# Antibody changes at the helical face of a DUF1492 protein

The target, a DUF1492 domain-containing protein from Lachnoanaerobaculum (possibly one domain of it): MNSAKAELMEVRRLCLKIYQLTREKEALLGITKKTSSNERVQTSAGNGGIEAVVVERERIQKNIDKTVSLYMNKRQQIIDRIHRTDKEAYIQVLYKRYIEGKKYEEMKREMHYEVSYLKKLHGKALNAYTNVMDKE

The starting antibody Fv, with heavy and light variable domains: VH: QVQLVQSGSELKKPGASVKVSCKASGYTSTNDYIHWVRQAPGQGLEWMGWIYIETDYPTYADDFKGRFVFSLDTSVSTAYLQISSLKAEDTAVYYCARGKNQAFLLAYWGQGTLVTVSS VL: DIVMTQSPLSLPVTPGEPASISCKSSQSLGQPYIPLQYLAWYLQKPGQSPQLLIYWASRRASGVPDRFSGSGSGTDFTLKISRVEAEDVGVYYCKQFLYLPAFGQGTKLEIK

The predicted pose of the binder on its target:
């Protein structure tokens, strides 16, 4: 994998991690709400189950906050490097592809270029991005 | 804990240059940005751009490409804004600002430096 | 470039009454799969530097009183003050941080 593409994809990986953690936290909220609504007297399992769910939700929230910070720091680096490619066409294609997460067909409609040209432009933009990374 | 202390006000004539300083104190990371923001008298805030501390590489908003130069002296933890060929419309308060835990969230601001350009 | 448009530009209020400020962006400040909006609010009190009030559209910064609240998504955002106090006077700015930052024009809140 091209090292520039690997870096640009890292922000998308962090984005998906935030999404997954958020879904896990929401699933635990459903458990807490369900237990609260349908509570029965528990003789052996004890009330520690509800307290453990609350603690686990807090642990997940801390992981979300940490991952959001990593995501924003990486994203700022990527935006900075995209602008240092210093050609409007490169900046636009890298933004749409990696920051906005758009597919080539969406980019065709918005940029008014054929997909084959967008693929060539994308390759040139990745080379420019690589040169920015190498100069660091 | 981060503090940004800027240099004092400046009175300049058109055509001159000015260099505003912004000294950071407290814990400072090189994986961070110093932002510059302009506010003309009676006007709103304008983001001018940023400089990445680790690489000393500036990025400028379109309206500020040209006469405005950001630089750093990391040996004294100081960022600089230099404005050349001063014009009357450059009269403004210039702020430096920095994030905290999340980039772009400008949590720490300098006190501002008034630059006055008049004949 | 994302254009940020605030309304009203001037907002006179009576102390103890609520205030509401609108901010509209020229494009969505949300992203797919991220449950966050790339919008912040700042207050600049008279003679002072700006201070961060709200980030991620609805999160209060440290030390900001509960009477301040932010809401909205996509292109439409609102800052509300439930009971205006004298120390709340100043100019309120929204700012997008989705790409290179941009501020709104500001809303001057004044006591009647």
């Amino acid at each position: 994998m091209n090292s520039a593409k690997a870096e640009l994809m890292e922000v998308r990986r962090l984005c998906l991690k935030i999404y997954q953690l958020t879904r896990e936290k929401e699933a635990l909220l459903g458990i807490t709400k369900k237990t609260s609504s349908n509570e029965r007297v528990q003789t052996s399992a004890g009330n520690g189950g509800i307290e453990a769910v609350v603690v686990e939700r807090e642990r997940i929230q801390k992981n979300i906050d940490k991952t959001v910070s990593l995501y924003m720091n990486k994203r700022q680096q990527i935006i900075d490097r995209i602008h240092r490619t210093d050609k409007e066409a490169y900046i636009q294609v890298l933004y749409k592809r990696y920051i906005e997460g758009k597919k080539y067909e969406e980019m065709k409609r918005e940029m008014h270029y054929e997909v084959s040209y967008l693929k060539k432009l994308h390759g040139k933009a990745l080379n420019a991005y690589t040169n920015v990374m190498d100069k660091e | 804990q981060v503090q940004l202390v800027q240099s004092g006000s400046e009175l300049k004539k058109p055509g001159a240059s000015v260099k505003v300083s912004c000294k950071a104190s407290g814990y400072t990371s090189t994986n961070d940005y110093i932002h510059w923001v302009r506010q003309a008298p009676g006007q709103g805030l304008e983001w001018m751009g940023w400089i990445y501390i680790e690489t000393d590489y500036p990025t400028y908003a379109d309206d500020f490409k040209g006469r405005f130069v950001f630089s750093l002296d990391t040996s004294v933890s100081t960022a600089y804004l230099q404005i050349s060929s001063l014009k009357a419309e450059d009269t403004a308060v210039y702020y430096c600002a920095r994030g905290k835990n999340q980039a772009f969230l400008l949590a720490y601001w300098g006190q501002g430096t008034l630059v006055t350009v008049s004949s | 470039d994302i254009v940020m448009t605030q309304s009203p530009l001037s907002l006179p209020v009576t102390p103890g009454e609520p205030a509401s400020i609108s901010c509209k962006s020229s494009q969505s400040l949300g992203q797919p799969y991220i449950p966050l909006q790339y919008l912040a609010w700042y207050l600049q009190k008279p003679g002072q530097s700006p201070q961060l009030l709200i980030y991620w559209a609805s999160r209060r910064a440290s030390g900001v009183p509960d009477r301040f609240s932010g809401s909205g998504s996509g292109t439409d955002f609102t800052l509300k003050i439930s009971r205006v106090e004298a120390e709340d006077v100043g100019v309120y700015y929204c700012k997008q941080f989705l790409y290179l930052p941009a501020f709104g024009q500001g809303t001057k809140l004044e006591i009647k």

The site was largely helical. In the starting model, the light chain covered a mostly nonpolar patch around the target's Cys15, Ile18, Tyr19, Val68, Tyr71 and Met72, and also reached Arg75, His83 and Glu100. The heavy chain faced a more polar stretch around the target's Gln76, Asp80 and Arg84.

All structures and binding outcomes here are computer predictions, not measurements. Numbering is sequential along each chain and follows no antibody convention. Antibody residues are marked heavy or light, and unmarked residues belong to the target. A script chose the changes, and each design was built on and compared with the running best, initially the starting antibody.

## Design 1: heavy Ile34Val and heavy Lys100Gly

Heavy Ile34Val in CDR-H1, together with heavy Lys100Gly in CDR-H3, reduced predicted binding. Neither original side chain had a steady hold on the target, and of the replacements only the glycine grazed it, at Gln76.

There were new contacts nearby, including a hydrogen bond from heavy Tyr33 to the Gln76 backbone, but heavy Trp50 and heavy Thr59 both lost their hydrogen bonds to Asp80. Smaller side chains may have given the loops less support, though the two changes could not be separated. Neither was kept.

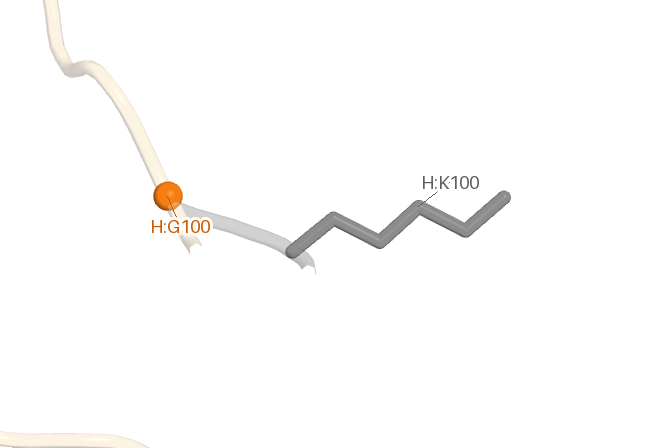
Heavy Lys100Gly, with the old side chain gray and the new residue orange; target residues, blue in these close-ups, are too distant to appear here. These views use one predicted model apiece and draw its polar contacts as dashes; the discussion ignores those that don't recur across predictions.

## Design 2: light Tyr33Leu and light Leu100His

Light Tyr33Leu in CDR-L1 and light Leu100His in CDR-L3 gave a poorer predicted binder. The tyrosine had rested on Tyr19, whereas the leucine replacing it met Leu16. Light Leu100 had lain against His83, but the more polar histidine found no lasting partner.

Heavy Trp50 and heavy Thr59 again let go of Asp80. Any of these losses could have contributed, and the starting antibody remained the running best.

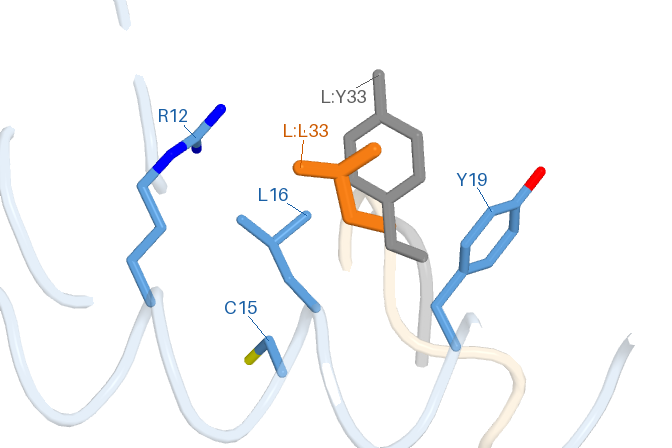
Light Tyr33Leu beside the target's Arg12, Cys15, Leu16 and Tyr19.

## Design 3: light Pro35Leu and light Phe97Trp

With light Pro35Leu in CDR-L1 and light Phe97Trp in CDR-L3, predicted binding was weaker. The proline had touched Thr22 and the phenylalanine Met72, but the new complex could not be modelled reliably enough to assign contacts. Removing a proline can loosen a loop, and a tryptophan can crowd a space that fits phenylalanine, but both explanations were conjecture. The pair was dropped.

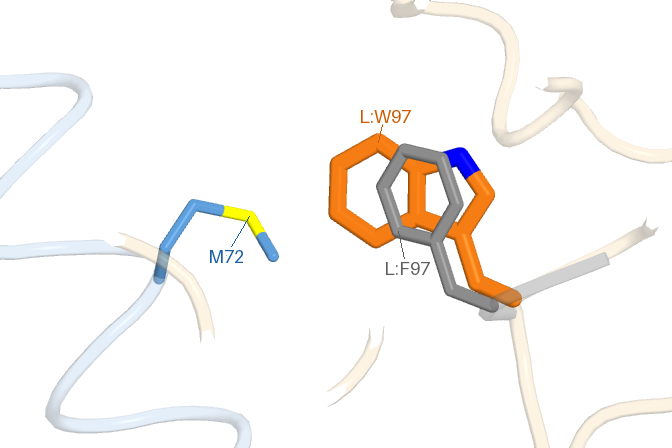
Light Phe97Trp with the target's Met72.

## Design 4: light Tyr38Phe

Light Tyr38Phe, in CDR-L1, improved predicted binding. The tyrosine had hydrogen-bonded to Tyr71 and packed against Tyr71, Met72 and Arg75. Phenylalanine gave up Tyr71 but stayed against the other two. Elsewhere, light Tyr33 picked up Cys15, and heavy Tyr33 bonded to the Gln76 backbone.

A hydroxyl must shed water to enter an interface, and its hydrogen bond does not always repay that cost. A plain ring may therefore have suited the methionine and the aliphatic stem of the arginine better. This design became the running best.

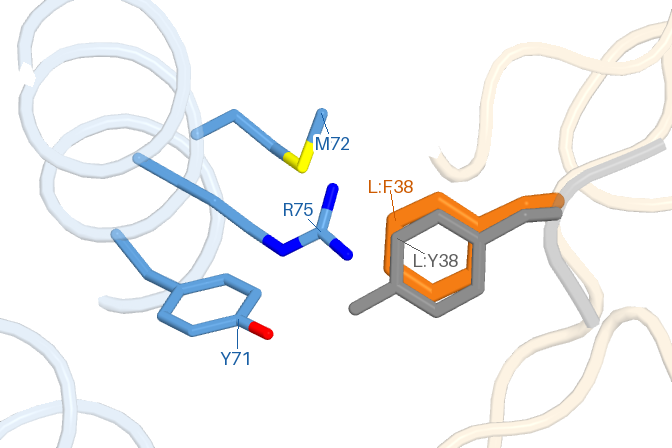
Light Tyr38Phe among the target's Tyr71, Met72 and Arg75.

## Design 5: light Pro35His

Predicted binding was essentially unchanged by light Pro35His. The proline's contact with Thr22 disappeared, and the histidine only brushed Tyr19. That suggested this CDR-L1 position contributed little through Thr22. The running best kept its proline.

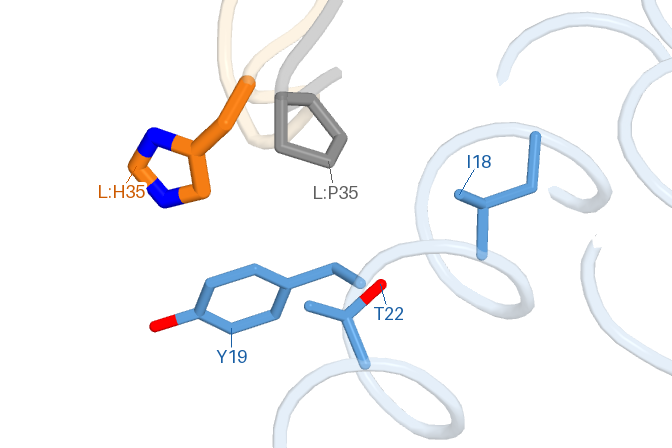
Light Pro35His near the target's Ile18, Tyr19 and Thr22.

## Design 6: light Pro35Lys

Light Pro35Lys also left predicted binding about where it was, and was not carried forward. The lysine made no persistent contact in place of the proline's with Thr22. Around it, light Tyr33 lost Cys15, while light Phe38 gained Tyr71 and heavy Trp50 gained Gln76.

Tolerance of both histidine and lysine suggested an undemanding position at the rim. It also cast more suspicion on the tryptophan in design 3, although that change was never tested alone.

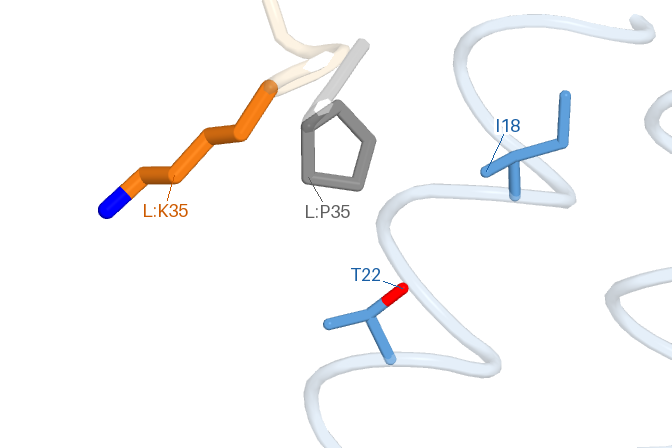
Light Pro35Lys near the target's Ile18 and Thr22.

## Design 7: light Tyr33Gly

Light Tyr33Gly was predicted to destabilize the complex. In the running best, this ring spread across Cys15, Leu16 and Tyr19, while glycine retained only a glancing contact with Tyr19.

As a single change, this was direct evidence that the position mattered. The likely cost was the loss of nonpolar cover on that helix, perhaps with added flexibility in CDR-L1. The tyrosine stayed.

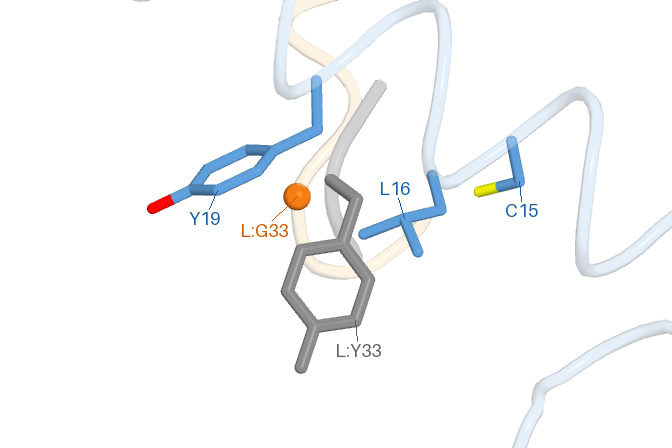
Light Tyr33Gly opposite the target's Cys15, Leu16 and Tyr19.

## Design 8: light Leu36Ile

Light Leu36Ile, also in CDR-L1, made predicted binding stronger. Both isomers sat against Val68, so the residue's own partner did not explain the gain. Light Pro35 now reached Ile18, light Trp56 reached Asp65, and heavy Trp50 gained Gln76 while losing Ile79 and its hydrogen bond to Asp80. Heavy Tyr33 lost its bond to the Gln76 backbone.

Isoleucine branches closer to the backbone and may have seated the loop a little differently. It joined light Phe38 in the running best.

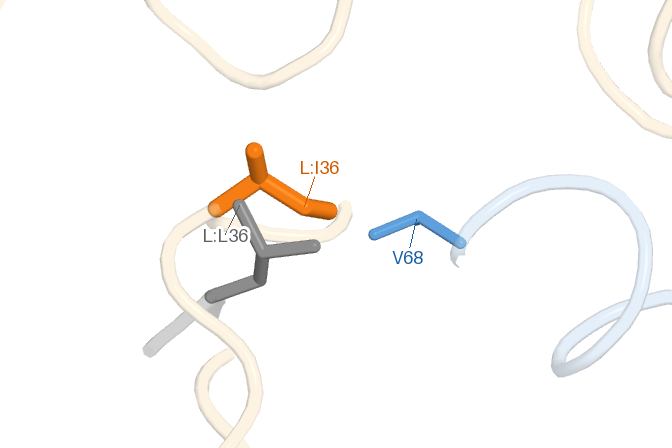
Light Leu36Ile against the target's Val68.

## Design 9: heavy Tyr52Asn and light Tyr33Gly

Combining heavy Tyr52Asn in CDR-H2 with light Tyr33Gly reduced predicted binding. Heavy Tyr52 had only skimmed Gln77, whereas asparagine formed a hydrogen bond to Asp80. The glycine, however, traded firm packing on Cys15 and Tyr19 for faint contacts. Light Ile34 also lost Ile18, and heavy Asn31 lost its bond to Gln77.

Since the glycine had already lowered predicted binding alone, it was the likelier cause and could have masked a benefit from the asparagine. Both changes were discarded.

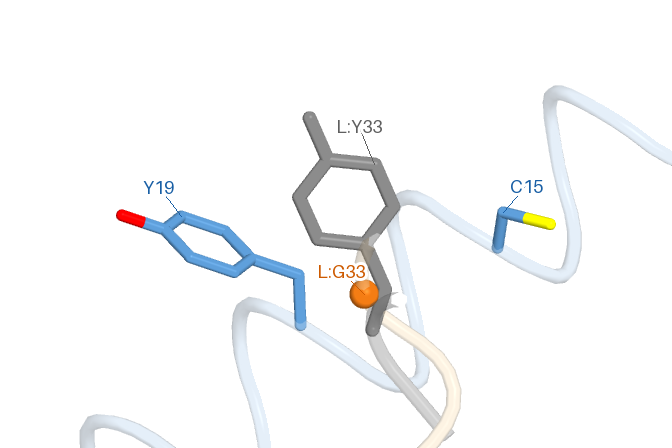
Light Tyr33Gly with the target's Cys15 and Tyr19.

## Design 10: heavy Tyr52Thr and light Leu98Lys

Heavy Tyr52Thr, paired with light Leu98Lys in CDR-L3, produced a better predicted binder. Threonine replaced the tyrosine's marginal contact at Gln77 with a hydrogen bond to Asp80. The lysine kept the backbone hydrogen bond to Arg75 that leucine had made.

The antibody also shifted on the target. Heavy Trp50 regained its bond to Asp80 as heavy Tyr33 lost one, and light Gln31 bonded to the Ile99 backbone. A short hydroxyl side chain is a natural partner for a carboxylate, and the lysine's charge might have suited nearby Glu100, although no salt bridge was seen. Neither change could be credited alone, and both entered the running best.

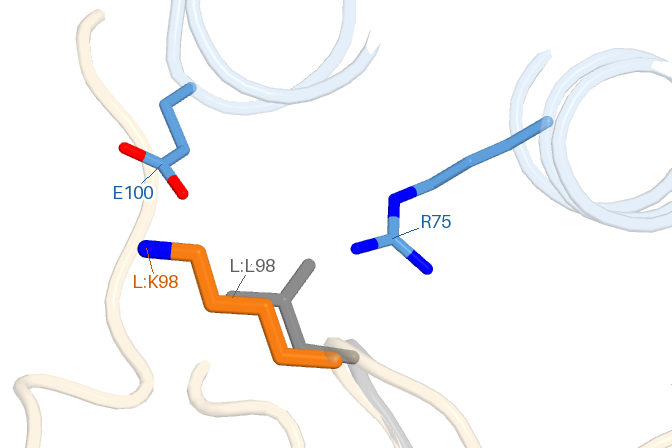
Light Leu98Lys with the target's Arg75 and Glu100, the old binder superimposed on the new pose.

## Design 11: heavy Tyr57Met and heavy Phe104Asn

Heavy Tyr57Met in CDR-H2 and heavy Phe104Asn in CDR-H3 were together predicted to stabilize the complex. The tyrosine had leaned on Arg84, and the flexible methionine kept that contact while extending to Lys135 and Glu136 at the target's C terminus.

The phenylalanine had lain on Gln76 and Ile79, whereas asparagine hydrogen-bonded to Gln76, amide to amide. Heavy Trp50 took up packing on both of those residues, and heavy Tyr33 on Gln76, which may have made up for the missing ring. The gain belonged to the pair, and both changes were carried forward.

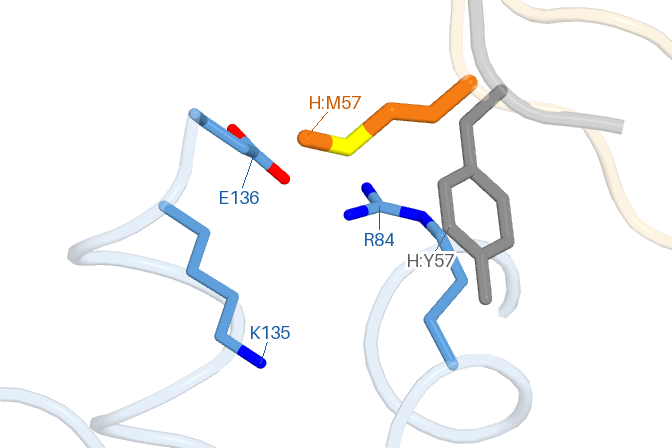
Heavy Tyr57Met alongside the target's Arg84, Lys135 and Glu136.

## Design 12: heavy Thr52Asn

Heavy Thr52Asn made no appreciable difference to predicted binding. Asparagine hydrogen-bonded to Asp80 as threonine had, and heavy Tyr33 added a bond to the same carboxylate. Either small donor appeared to serve, which supported blaming the glycine in design 9. Threonine was retained.

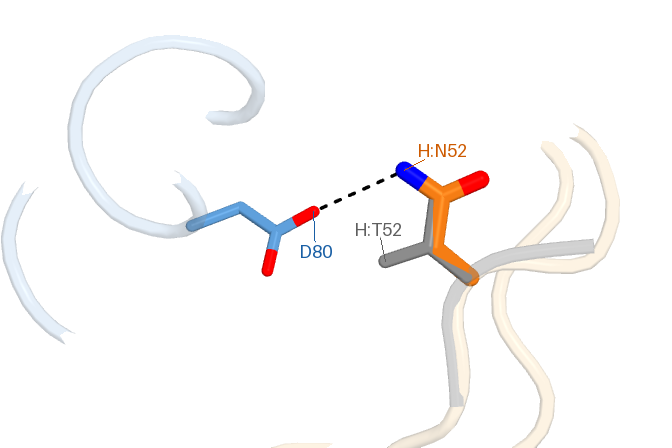
Heavy Thr52Asn facing the target's Asp80.

## Design 13: light Ile34Met

After light Ile34Met in CDR-L1, predicted binding held steady. Methionine occupied the same nonpolar niche between Cys15, Ile18 and Tyr71, and neighbouring light Pro35 gained contact with Ile18. The niche seemed to accept a branched or a straight hydrophobic side chain, and the running best kept isoleucine.

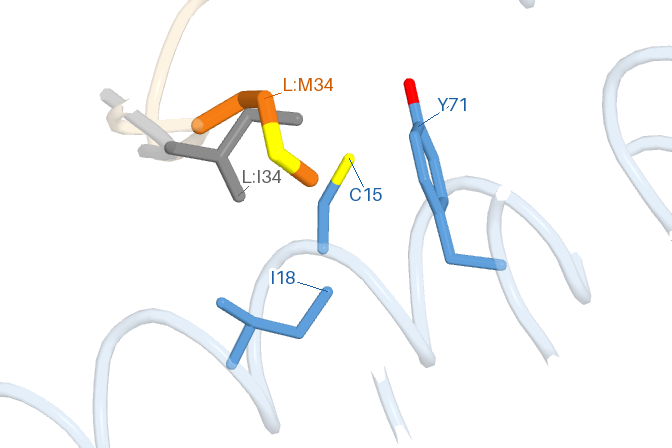
Light Ile34Met among the target's Cys15, Ile18 and Tyr71.

## Design 14: heavy Tyr33Phe and light Leu100Phe

Heavy Tyr33Phe in CDR-H1, with light Leu100Phe, was expected to hurt binding. The heavy-chain ring stayed on Gln76 and Asp80 and added Gln77, while light Phe100 met His83 as leucine had. The CDR-H3 backbone gained bonds to Asn73, but heavy Trp50 lost Ile79, heavy Ala103 lost Gln76, and light Tyr33 lost Leu16.

These exchanges gave no clear explanation. The hydroxyl may have been useful in such polar surroundings, or the bulk at light position 100 may have displaced its neighbours. Neither change was adopted.

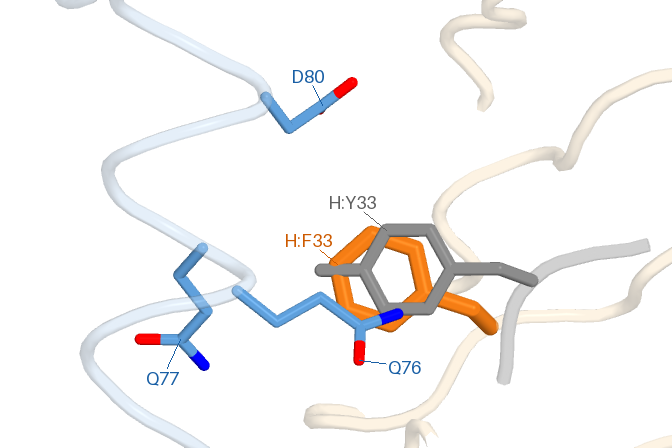
Heavy Tyr33Phe over the target's Gln76, Gln77 and Asp80.

## Design 15: light Tyr33His and light Leu100Tyr

Light Tyr33His plus light Leu100Tyr weakened predicted binding. The smaller, more polar histidine kept Tyr19 and exchanged Leu16 for Cys15. Light Tyr100 preserved the His83 contact and added a hydrogen bond to Asp80, but heavy Trp50 lost its own bond there and its packing on Ile79, and heavy Tyr33 came off Asp80.

The new tyrosine may have intruded on the heavy chain's arrangement around Asp80, though the histidine could equally have been responsible. The running best stood.

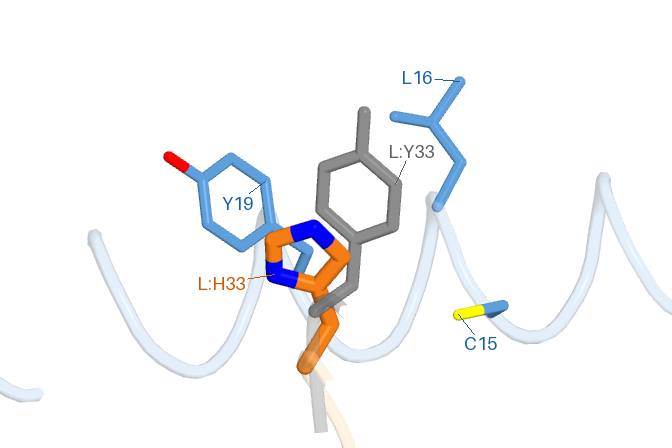
Light Tyr33His beside the target's Cys15, Leu16 and Tyr19.

## The overall best

Design 11 was the overall best, and a far better predicted binder than the start, with a confidently modelled interface. It carried light Leu36Ile, Tyr38Phe and Leu98Lys, and heavy Tyr52Thr, Tyr57Met and Phe104Asn.

Its sequence: VH: QVQLVQSGSELKKPGASVKVSCKASGYTSTNDYIHWVRQAPGQGLEWMGWITIETDMPTYADDFKGRFVFSLDTSVSTAYLQISSLKAEDTAVYYCARGKNQANLLAYWGQGTLVTVSS VL: DIVMTQSPLSLPVTPGEPASISCKSSQSLGQPYIPIQFLAWYLQKPGQSPQLLIYWASRRASGVPDRFSGSGSGTDFTLKISRVEAEDVGVYYCKQFKYLPAFGQGTKLEIK

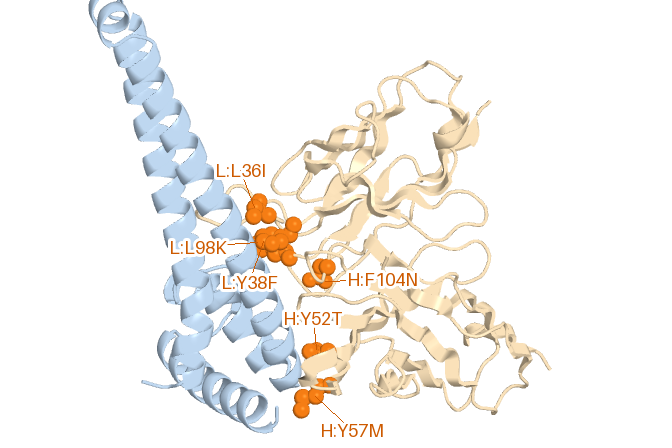
The whole final complex, with the target pale blue, the antibody pale orange, and side chains that differ from the start as orange spheres.

## What this target wants from a binder

On the light-chain side, the predictions favored nonpolar cover: tyrosine at light 33 over Leu16 and Tyr19, isoleucine or methionine at light 34, isoleucine at light 36 against Val68, and phenylalanine at light 38 against Met72 and Arg75. Light 35 was permissive. The best model also retained light Trp56 on Val68 and Met72, CDR-L3 backbone bonds to Arg75, and a bond from light Tyr99 to Glu100.

On the heavy-chain side, they favored hydrogen-bond donors around Asp80, with threonine or asparagine at heavy 52 joining heavy Trp50 and heavy Thr59. Asparagine at heavy 104 facing Gln76 and methionine at heavy 57 reaching the C terminus were favored as a pair.

The clearest thing to avoid was glycine at light 33. Other replacements there, rings at light 100, tryptophan at light 97, phenylalanine at heavy 33, and smaller residues at heavy 34 and 100 all appeared in poorer predicted binders, but only in pairs, so the case against each is less certain.